# Mutating a nanobody against dTTP/UTP pyrophosphatase

Target, dTTP/UTP pyrophosphatase: MDNIILASGSPRRQDILRQMGLRFTVSPQDVDESFAGMSADDEVKRLAAKKVQACKRSAGNKNWILGADTFIVQNDSFMGKPADRDDARRMLQLLADNTHTVISGLALRIPGRYKSGGITTAVCRTEVTFAPMSDEEIEWYLDTGEWQDVAAAYRIQEKAAMFIHSITGSWSNVMGLPINTFYGMLRSNNFNFQT

Starting nanobody, numbered sequentially along its chain: QVQLQESGGGLVQPGGSLRLSCAASGLTSNNYQIGWFRQAPGKEREFVAMIDFRLEIPDYADSVKGRFTISRDNGKNTVYLQMDSLKPEDTAVYYCAAVRSGDFLYIDEEDYDSWGQGTQVTVSS

Computed backbone of the complex, before any changes:
């Protein structure tokens, strides 16, 4: 099986690669994540590509290099990670009884032997609709601590699933790595899945 | 039709600097990449740097990373290659090239459709 270098420190993205049964190593990269004033789709692809480019190209001679970035967008506004509990409450109040969009960008450096070590990019969009949440339900979720260190203050794979009415798109995209999009990138570029 | 004209080549001492320019015409959108390639006498043409116009991101060959900087004139179709800390090994004819971009950042010369005539860079004492 070919090896993947994950240019991300995200535990959720690591869990997804394990769920797919893929062989990988982790190489987190610090990049300037400032917006360049382009569309959300292009911004997220740009940031994903920058993480791949921050890895040494020589590491990509034998390994695939995966970069990813994810935005949460509601009413044309980005939601980042909450600064504190009050900010997380504000985010959950905005999400409750509403629909927001999760937008992930993927960048994949192909090992030099397949197509000269270029970078392919993709974007995946997913709509997530929350059910109404009472003030008591919001405080209960905040008490779980699950809101910490995640965009938009929730984790779809854990207790917030109780408050999510529907999803249109990729479930794994909401965790930060759209599996079908990523598999399509690997298959199209002749990734070797054989163990 | 995309047309490309390089300029700024010349003779420079080791450790010196040059700035190459690539003036592009016939680009109908921001869906292009401009790359720099170089060919030393008796060697194959090799990738140096590229910039994607839509995503505004560069990429570099390992041999020039940290020494060369590719940039685009703001809102124009002129691309620059700033070459610092030049070495004799950087002596080559430098070509700019263009390809219509998609979901791929290209570094292989065979993917580039349009080519300039080249400009000579010589690094010598």

All structures and binding effects here were computed rather than measured, so experiments might show something different.

## Step 1: Q33N, F104Y and I107T

Combining Q33N in CDR1 with F104Y and I107T in CDR3 left the ranking about unchanged, and the starting design remained the reference. Position 33 made no steady contact in either form. Tyr104 lay against target Ile110, Gly118, Ile119 and Thr120, just as phenylalanine had. Thr107 still touched target Arg57 but replaced packing on Ser116 and Gly117 with hydrogen bonds to their backbone, possibly an even trade.

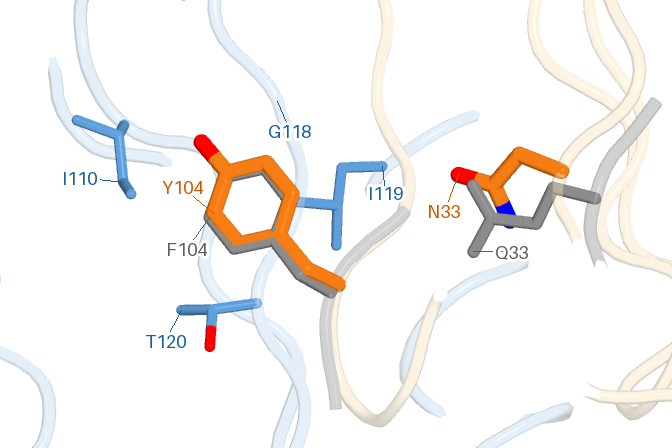
F104Y and Q33N with target Ile110, Gly118, Ile119 and Thr120, showing old side chains in gray, new ones in orange and target residues in blue. These views use one predicted model apiece and draw its polar contacts as dashes; only those that persist from model to model count as bonds in the text.

## Step 2: D103A, I107V and D108Q

The CDR3 mutations D103A, I107V and D108Q ranked far lower than the reference. Ala103 lost the aspartate's salt bridge to target Lys45 and its backbone hydrogen bonding with Thr121. The shorter Val107 no longer reached target Ser116 and Gly117, while Gln108 gave up a hydrogen bond to Ser116. CDR3 seemed to loosen along both a strand and a loop of the target, though no single mutation could be blamed.

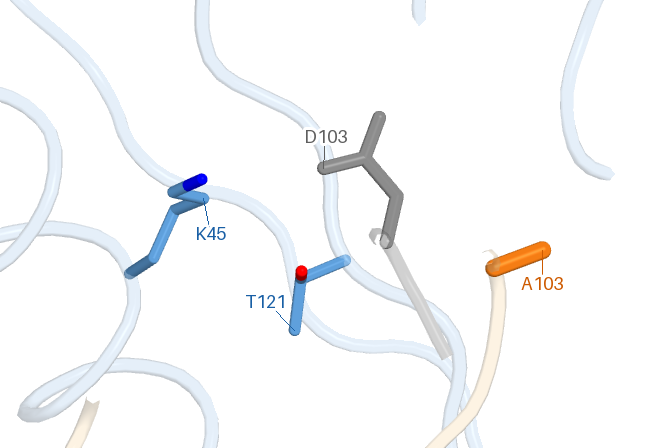
D103A with target Lys45 and Thr121.

## Step 3: F104T

On its own, F104T in CDR3 was predicted to strengthen binding, and the variant became the reference. Phenylalanine had covered target Ile110 and Gly118 through Thr120, whereas threonine only grazed Ile119 and Thr120. Elsewhere, binder Asp62 gained a salt bridge to target Arg57, but binder Asp103 lost its bridge to Lys45 and binder Asp59 its packing on Gln53.

These contacts did not readily explain the gain. One possibility is that threonine, being branched at its beta carbon, favored the extended backbone needed to lie alongside the target's strand.

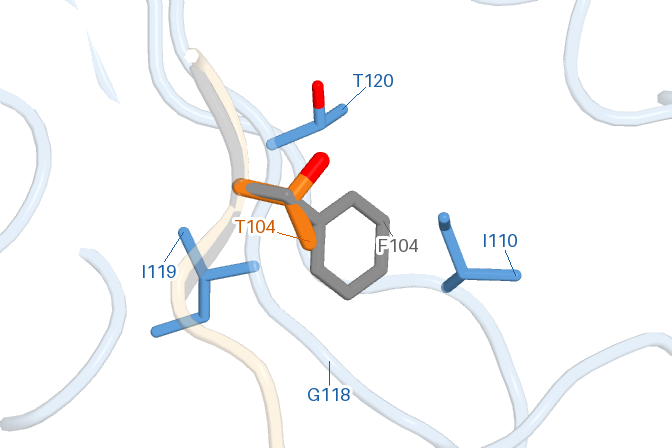
F104T with target Ile110, Gly118, Ile119 and Thr120.

## Step 4: R54K, D59P and D103G

Together, R54K and D59P in CDR2 and D103G in CDR3 were computed to be strongly unfavorable. The variant could not be placed reliably on the target. In the reference, binder Arg54 formed a salt bridge with target Asp42, binder Asp59 paired with target Arg57 and Arg109, and binder Asp103 made backbone hydrogen bonds with Thr120 and Thr121. Proline removed a charge and glycine added flexibility, either of which may have contributed.

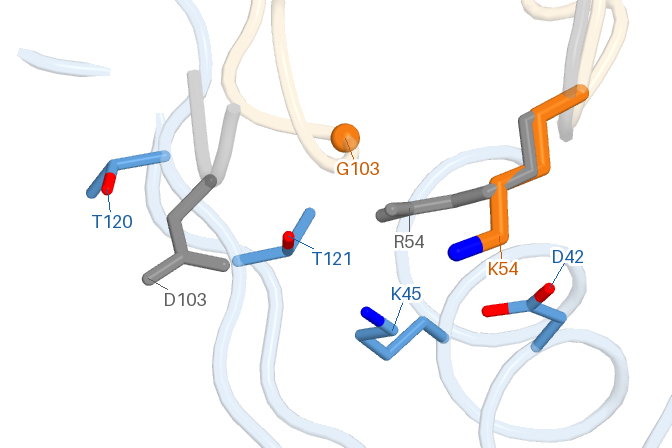
D103G and R54K laid onto the reference pose, with target Asp42, Lys45, Thr120 and Thr121.

## Step 5: L55N

With L55N in CDR2, the design ranked far lower and had no dependable bound structure. Leu55 had rested against Asp42 on a target helix and made a backbone hydrogen bond to Arg46. Asparagine offers the same backbone groups, so the loss of leucine's nonpolar packing was the likelier cause.

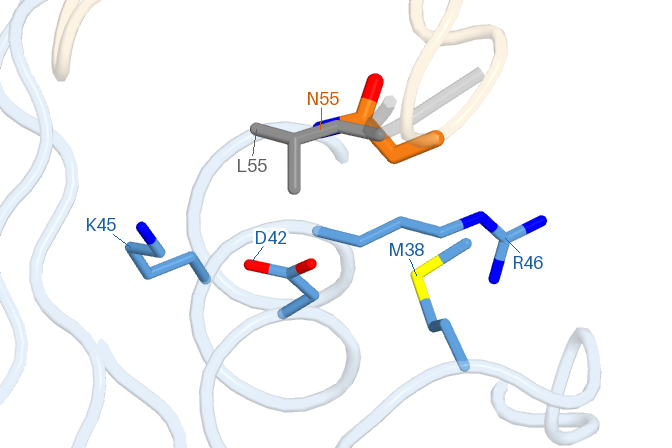
L55N overlaid on the reference pose, near target Met38, Asp42, Lys45 and Arg46.

## Step 6: L55E

At the same position, L55E was predicted to weaken binding greatly, leaving the binding mode uncertain. Glutamate would put a negative charge where leucine had touched target Asp42. Repulsion was plausible, but neutral asparagine had also fared badly, which suggested a shared need for a hydrophobic side chain.

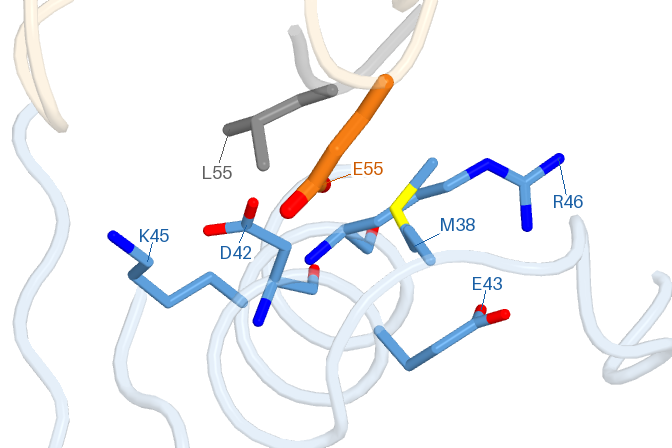
L55E laid onto the reference pose, with target Asp42, Glu43, Lys45 and Arg46.

## Step 7: D103L, L105F and I107H

A variant carrying D103L, L105F and I107H in CDR3 ranked far lower, and no convincing complex emerged. In the reference, binder Asp103 and Leu105 paired backbone to backbone with target Thr121 and Ile119, much as neighboring strands do in a sheet, while binder Ile107 touched Gly117. The new side chains may have disturbed that alignment, but their separate effects were unresolved.

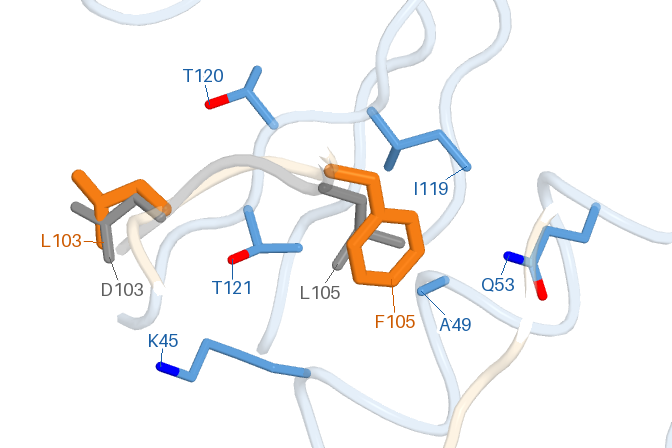
L105F and D103L superimposed on the reference pose, with target Lys45, Ile119, Thr120 and Thr121.

## Step 8: D108W

The CDR3 mutation D108W was computed to be unfavorable. Asp108 had only brushed target Ser116 in this reference, whereas tryptophan lay against Lys115 and Ser116 and hydrogen-bonded to the Lys115 backbone. The added contacts did not account for the decline. Perhaps this polar stretch of the target offered too little shelter for a large aromatic ring.

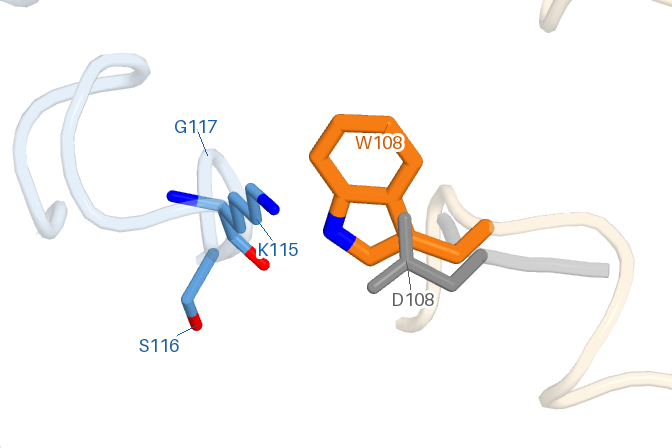
D108W with target Lys115, Ser116 and Gly117.

## Step 9: L55S, D59Y and T104G

Introducing L55S and D59Y in CDR2 with T104G in CDR3 sharply weakened predicted binding, and the nanobody's placement became unreliable. Serine removed the leucine that had leaned on target Asp42, echoing the earlier polar replacements. Tyrosine could not reproduce the salt bridges from binder Asp59 to target Arg57 and Arg109, and glycine may have loosened CDR3. Any of these could have contributed.

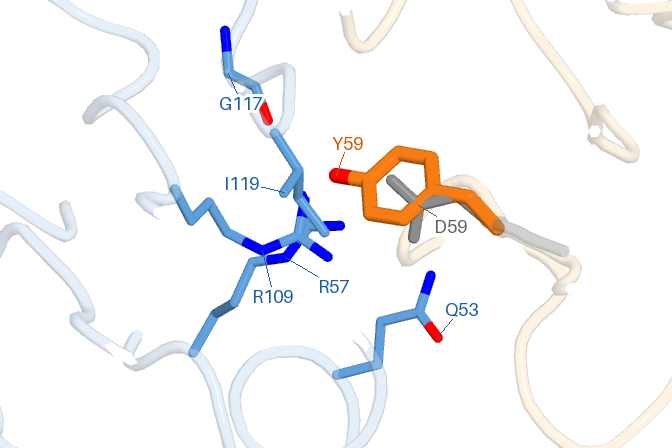
D59Y laid onto the reference pose, with target Gln53, Arg57 and Arg109.

## Step 10: L105A

Trimming a CDR3 side chain with L105A made the design rank far lower, with no trustworthy bound arrangement. Leu105 had both packed against target Ile119 and hydrogen-bonded to its backbone. Alanine can make the same backbone bond, so the result suggested that strand pairing needed support from a sizable hydrophobic side chain.

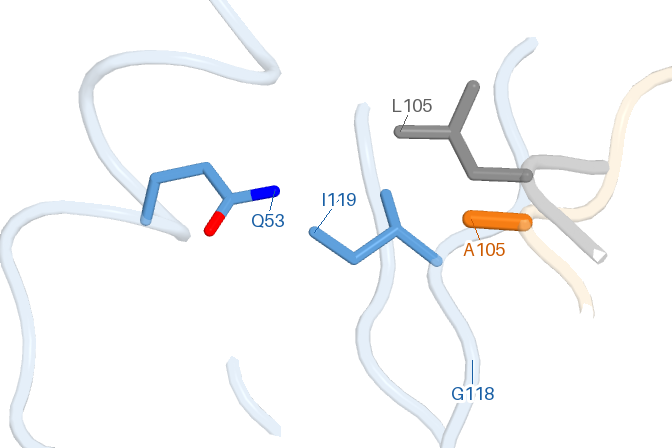
L105A with target Gln53, Gly118 and Ile119.

## Step 11: I57L, E109P and E110K

The combination of I57L in CDR2 with E109P and E110K in CDR3 ranked higher, and all three joined F104T in the new reference. Binder Ile57 had contacted target Arg46, while leucine settled farther along the helix against Lys50 and Gln53. Binder positions 109 and 110 had no steady target contact before or after. The shifted packing may have helped, but so might a stiffer CDR3 or the change in charge.

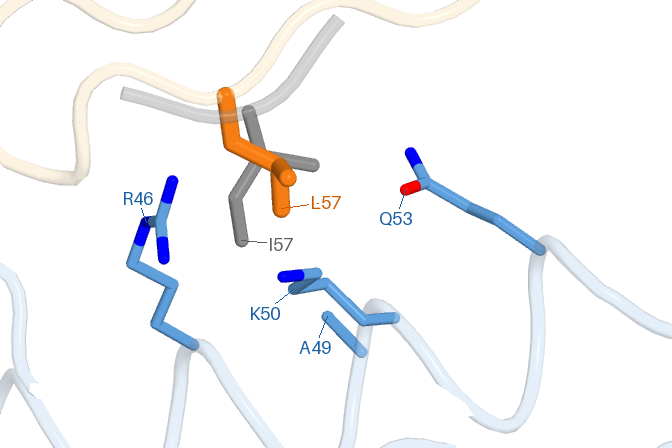
I57L with target Arg46, Ala49, Lys50 and Gln53.

## Step 12: L105F

Tested alone, L105F was computed to be roughly neutral and was not kept. Phenylalanine preserved both the packing and the backbone bond with target Ile119, and also reached Ala49. Meanwhile, binder Leu57 exchanged its contact with target Gln53 for one with Arg46. Set beside the alanine result, this suggested that position 105 needed hydrophobic bulk but allowed some variety in shape.

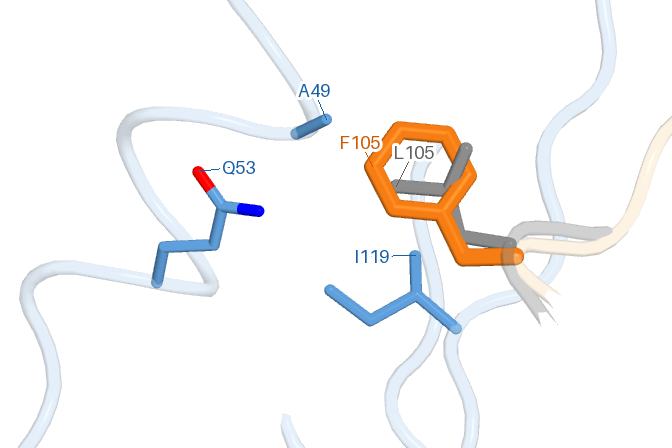
L105F with target Ala49, Gln53 and Ile119.

## Step 13: T104V

T104V ranked about level with the reference, so threonine stayed. In this reference, Thr104 both touched and hydrogen-bonded to target Thr120. Valine, which has nearly the same shape without the hydroxyl, kept only the packing. A compact, beta-branched shape therefore seemed to matter more than the hydrogen bond.

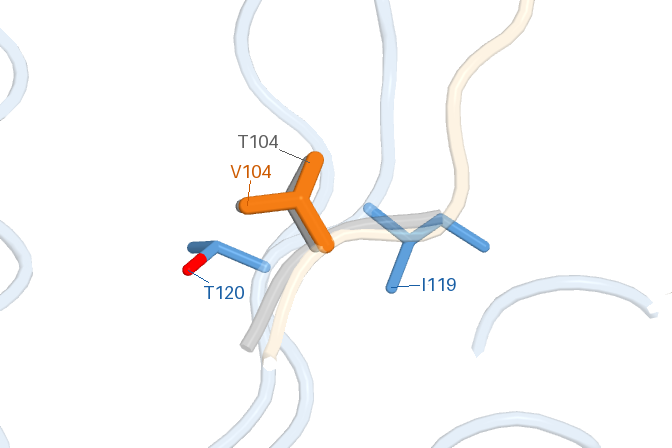
T104V with target Ile119 and Thr120.

## Step 14: L55E, L57A and P58I

Changing CDR2 through L55E, L57A and P58I was computed to be highly unfavorable, and the complex could not be modelled with confidence. The original residues had lined the target helix, with Leu55 on Asp42, Leu57 on Lys50 and Gln53, and the Pro58 backbone bonded to Gln53. L55E had already been very costly alone and may have been sufficient here, so little could be concluded about the other mutations.

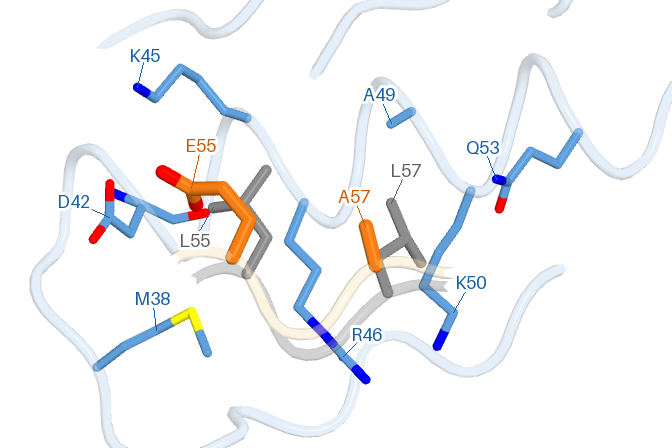
L55E and L57A overlaid on the reference pose, with target Asp42, Arg46, Lys50 and Gln53.

## Step 15: E56D, T104Y and I107T

E56D in CDR2, joined by T104Y and I107T in CDR3, was predicted to weaken binding. Asp56 lost the glutamate's contact with target Met38 and made a backbone hydrogen bond to Arg46. Thr107 traded packing along target Ser116 to Gly118 for a hydrogen bond to the Ser116 backbone.

Tyr104 spread over target Ile110, Lys115 and Gly118 through Thr120, but the hydrogen bond to Thr120 disappeared, as did one from binder Asp103 to Thr121. This fitted the idea that a ring at 104 suited the strand pairing less well, although the mutation was not isolated.

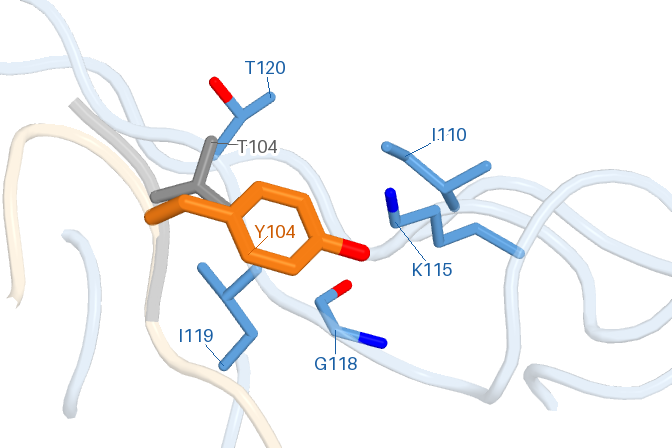
T104Y with target Ile110, Lys115, Gly118, Ile119 and Thr120.

## Step 16: L57Q, I107N and D108I

With L57Q in CDR2 and I107N and D108I in CDR3, the design ranked far lower and its position on the target was uncertain. Binder Leu57 had rested on target Lys50 and Gln53, Ile107 on the loop from Ser116 to Gly118, and Asp108 on Ser116. Replacing hydrophobic side chains with amides may have undermined packing on the helix and loop at once.

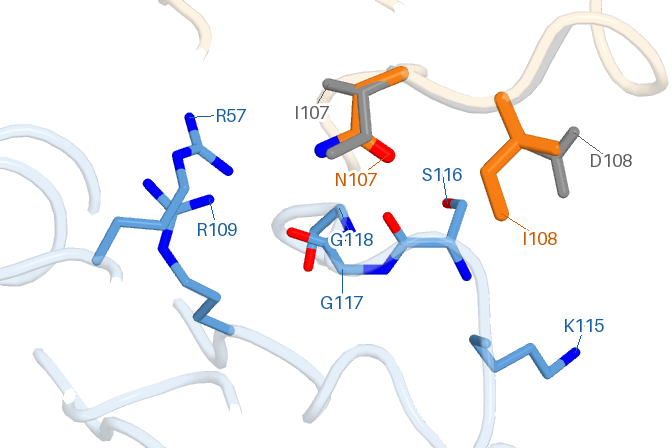
I107N and D108I laid onto the reference pose, with target Lys115, Ser116, Gly117 and Gly118.

## Step 17: L57Y

The single CDR2 mutation L57Y brought a large drop in predicted binding, with no reliable complex to inspect. Leucine had fitted against target Lys50 and Gln53, whose side chains have nonpolar stems beneath their polar tips. Tyrosine's long, rigid ring was probably too large for that space.

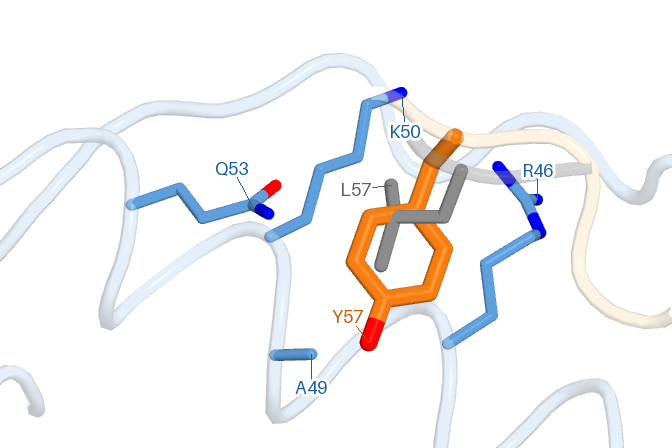
L57Y superimposed on the reference pose, with target Arg46, Ala49, Lys50 and Gln53.

## Step 18: D108L

D108L in CDR3 made little difference to the ranking and was not adopted. Leucine touched target Ser116, as aspartate had. The negative charge thus appeared dispensable, and the earlier penalty for tryptophan more likely reflected size or shape than hydrophobicity.

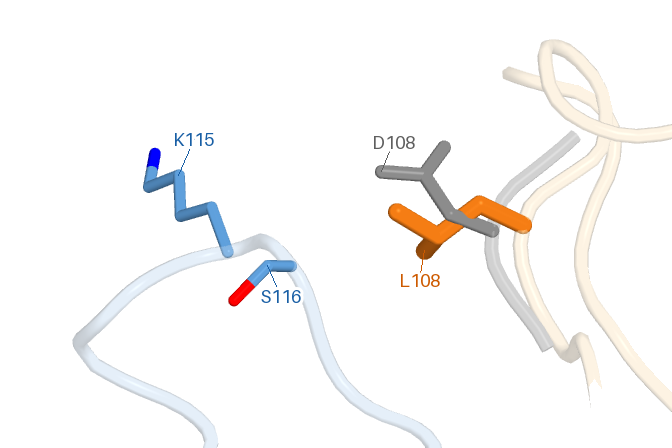
D108L with target Lys115 and Ser116.

## The final design and what the predictions favored

The best design was the reference set in step 11, carrying I57L, F104T, E109P and E110K. It ranked far higher than the start, and its interface was predicted with confidence.

Final nanobody: QVQLQESGGGLVQPGGSLRLSCAASGLTSNNYQIGWFRQAPGKEREFVAMIDFRLELPDYADSVKGRFTISRDNGKNTVYLQMDSLKPEDTAVYYCAAVRSGDTLYIDPKDYDSWGQGTQVTVSS

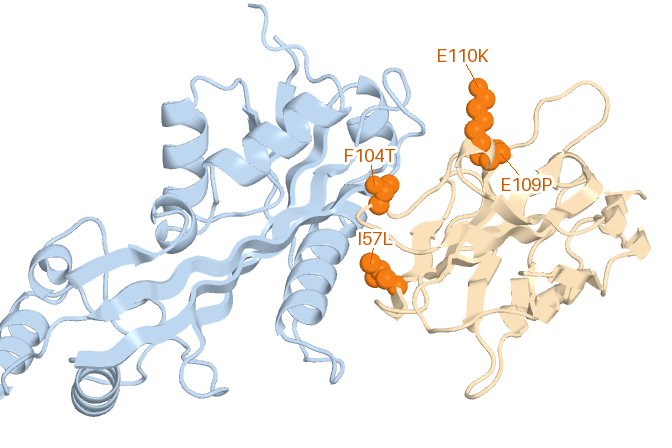
The final complex, with the target in pale blue, the binder in pale orange and side chains that differ from the start as orange spheres.

Along the target's helical face, the predictions favored medium-sized aliphatic side chains in CDR2, with Leu55 against target Asp42 and Leu57 against Lys50 and Gln53. Complementary charges flanked them: binder Arg54 paired with target Asp42, binder Asp59 with target Arg57 and Arg109, and framework Asp62 with target Arg57. None of these charged binder residues was tested alone.

Along the target strand from Ile119 to Thr121, the favored CDR3 paired its backbone through positions 103 and 105. It held a small beta-branched residue at 104, threonine or valine, and a substantial hydrophobic one at 105, leucine or phenylalanine. Binder Ile107 covered the adjacent target loop, while position 108 accepted aspartate or leucine.

The predictions argued against polar or acidic residues at binder position 55, tyrosine at 57, alanine at 105, and large aromatic rings at 104 or 108. At those last two positions, the ring touched more of the target and the design still ranked lower.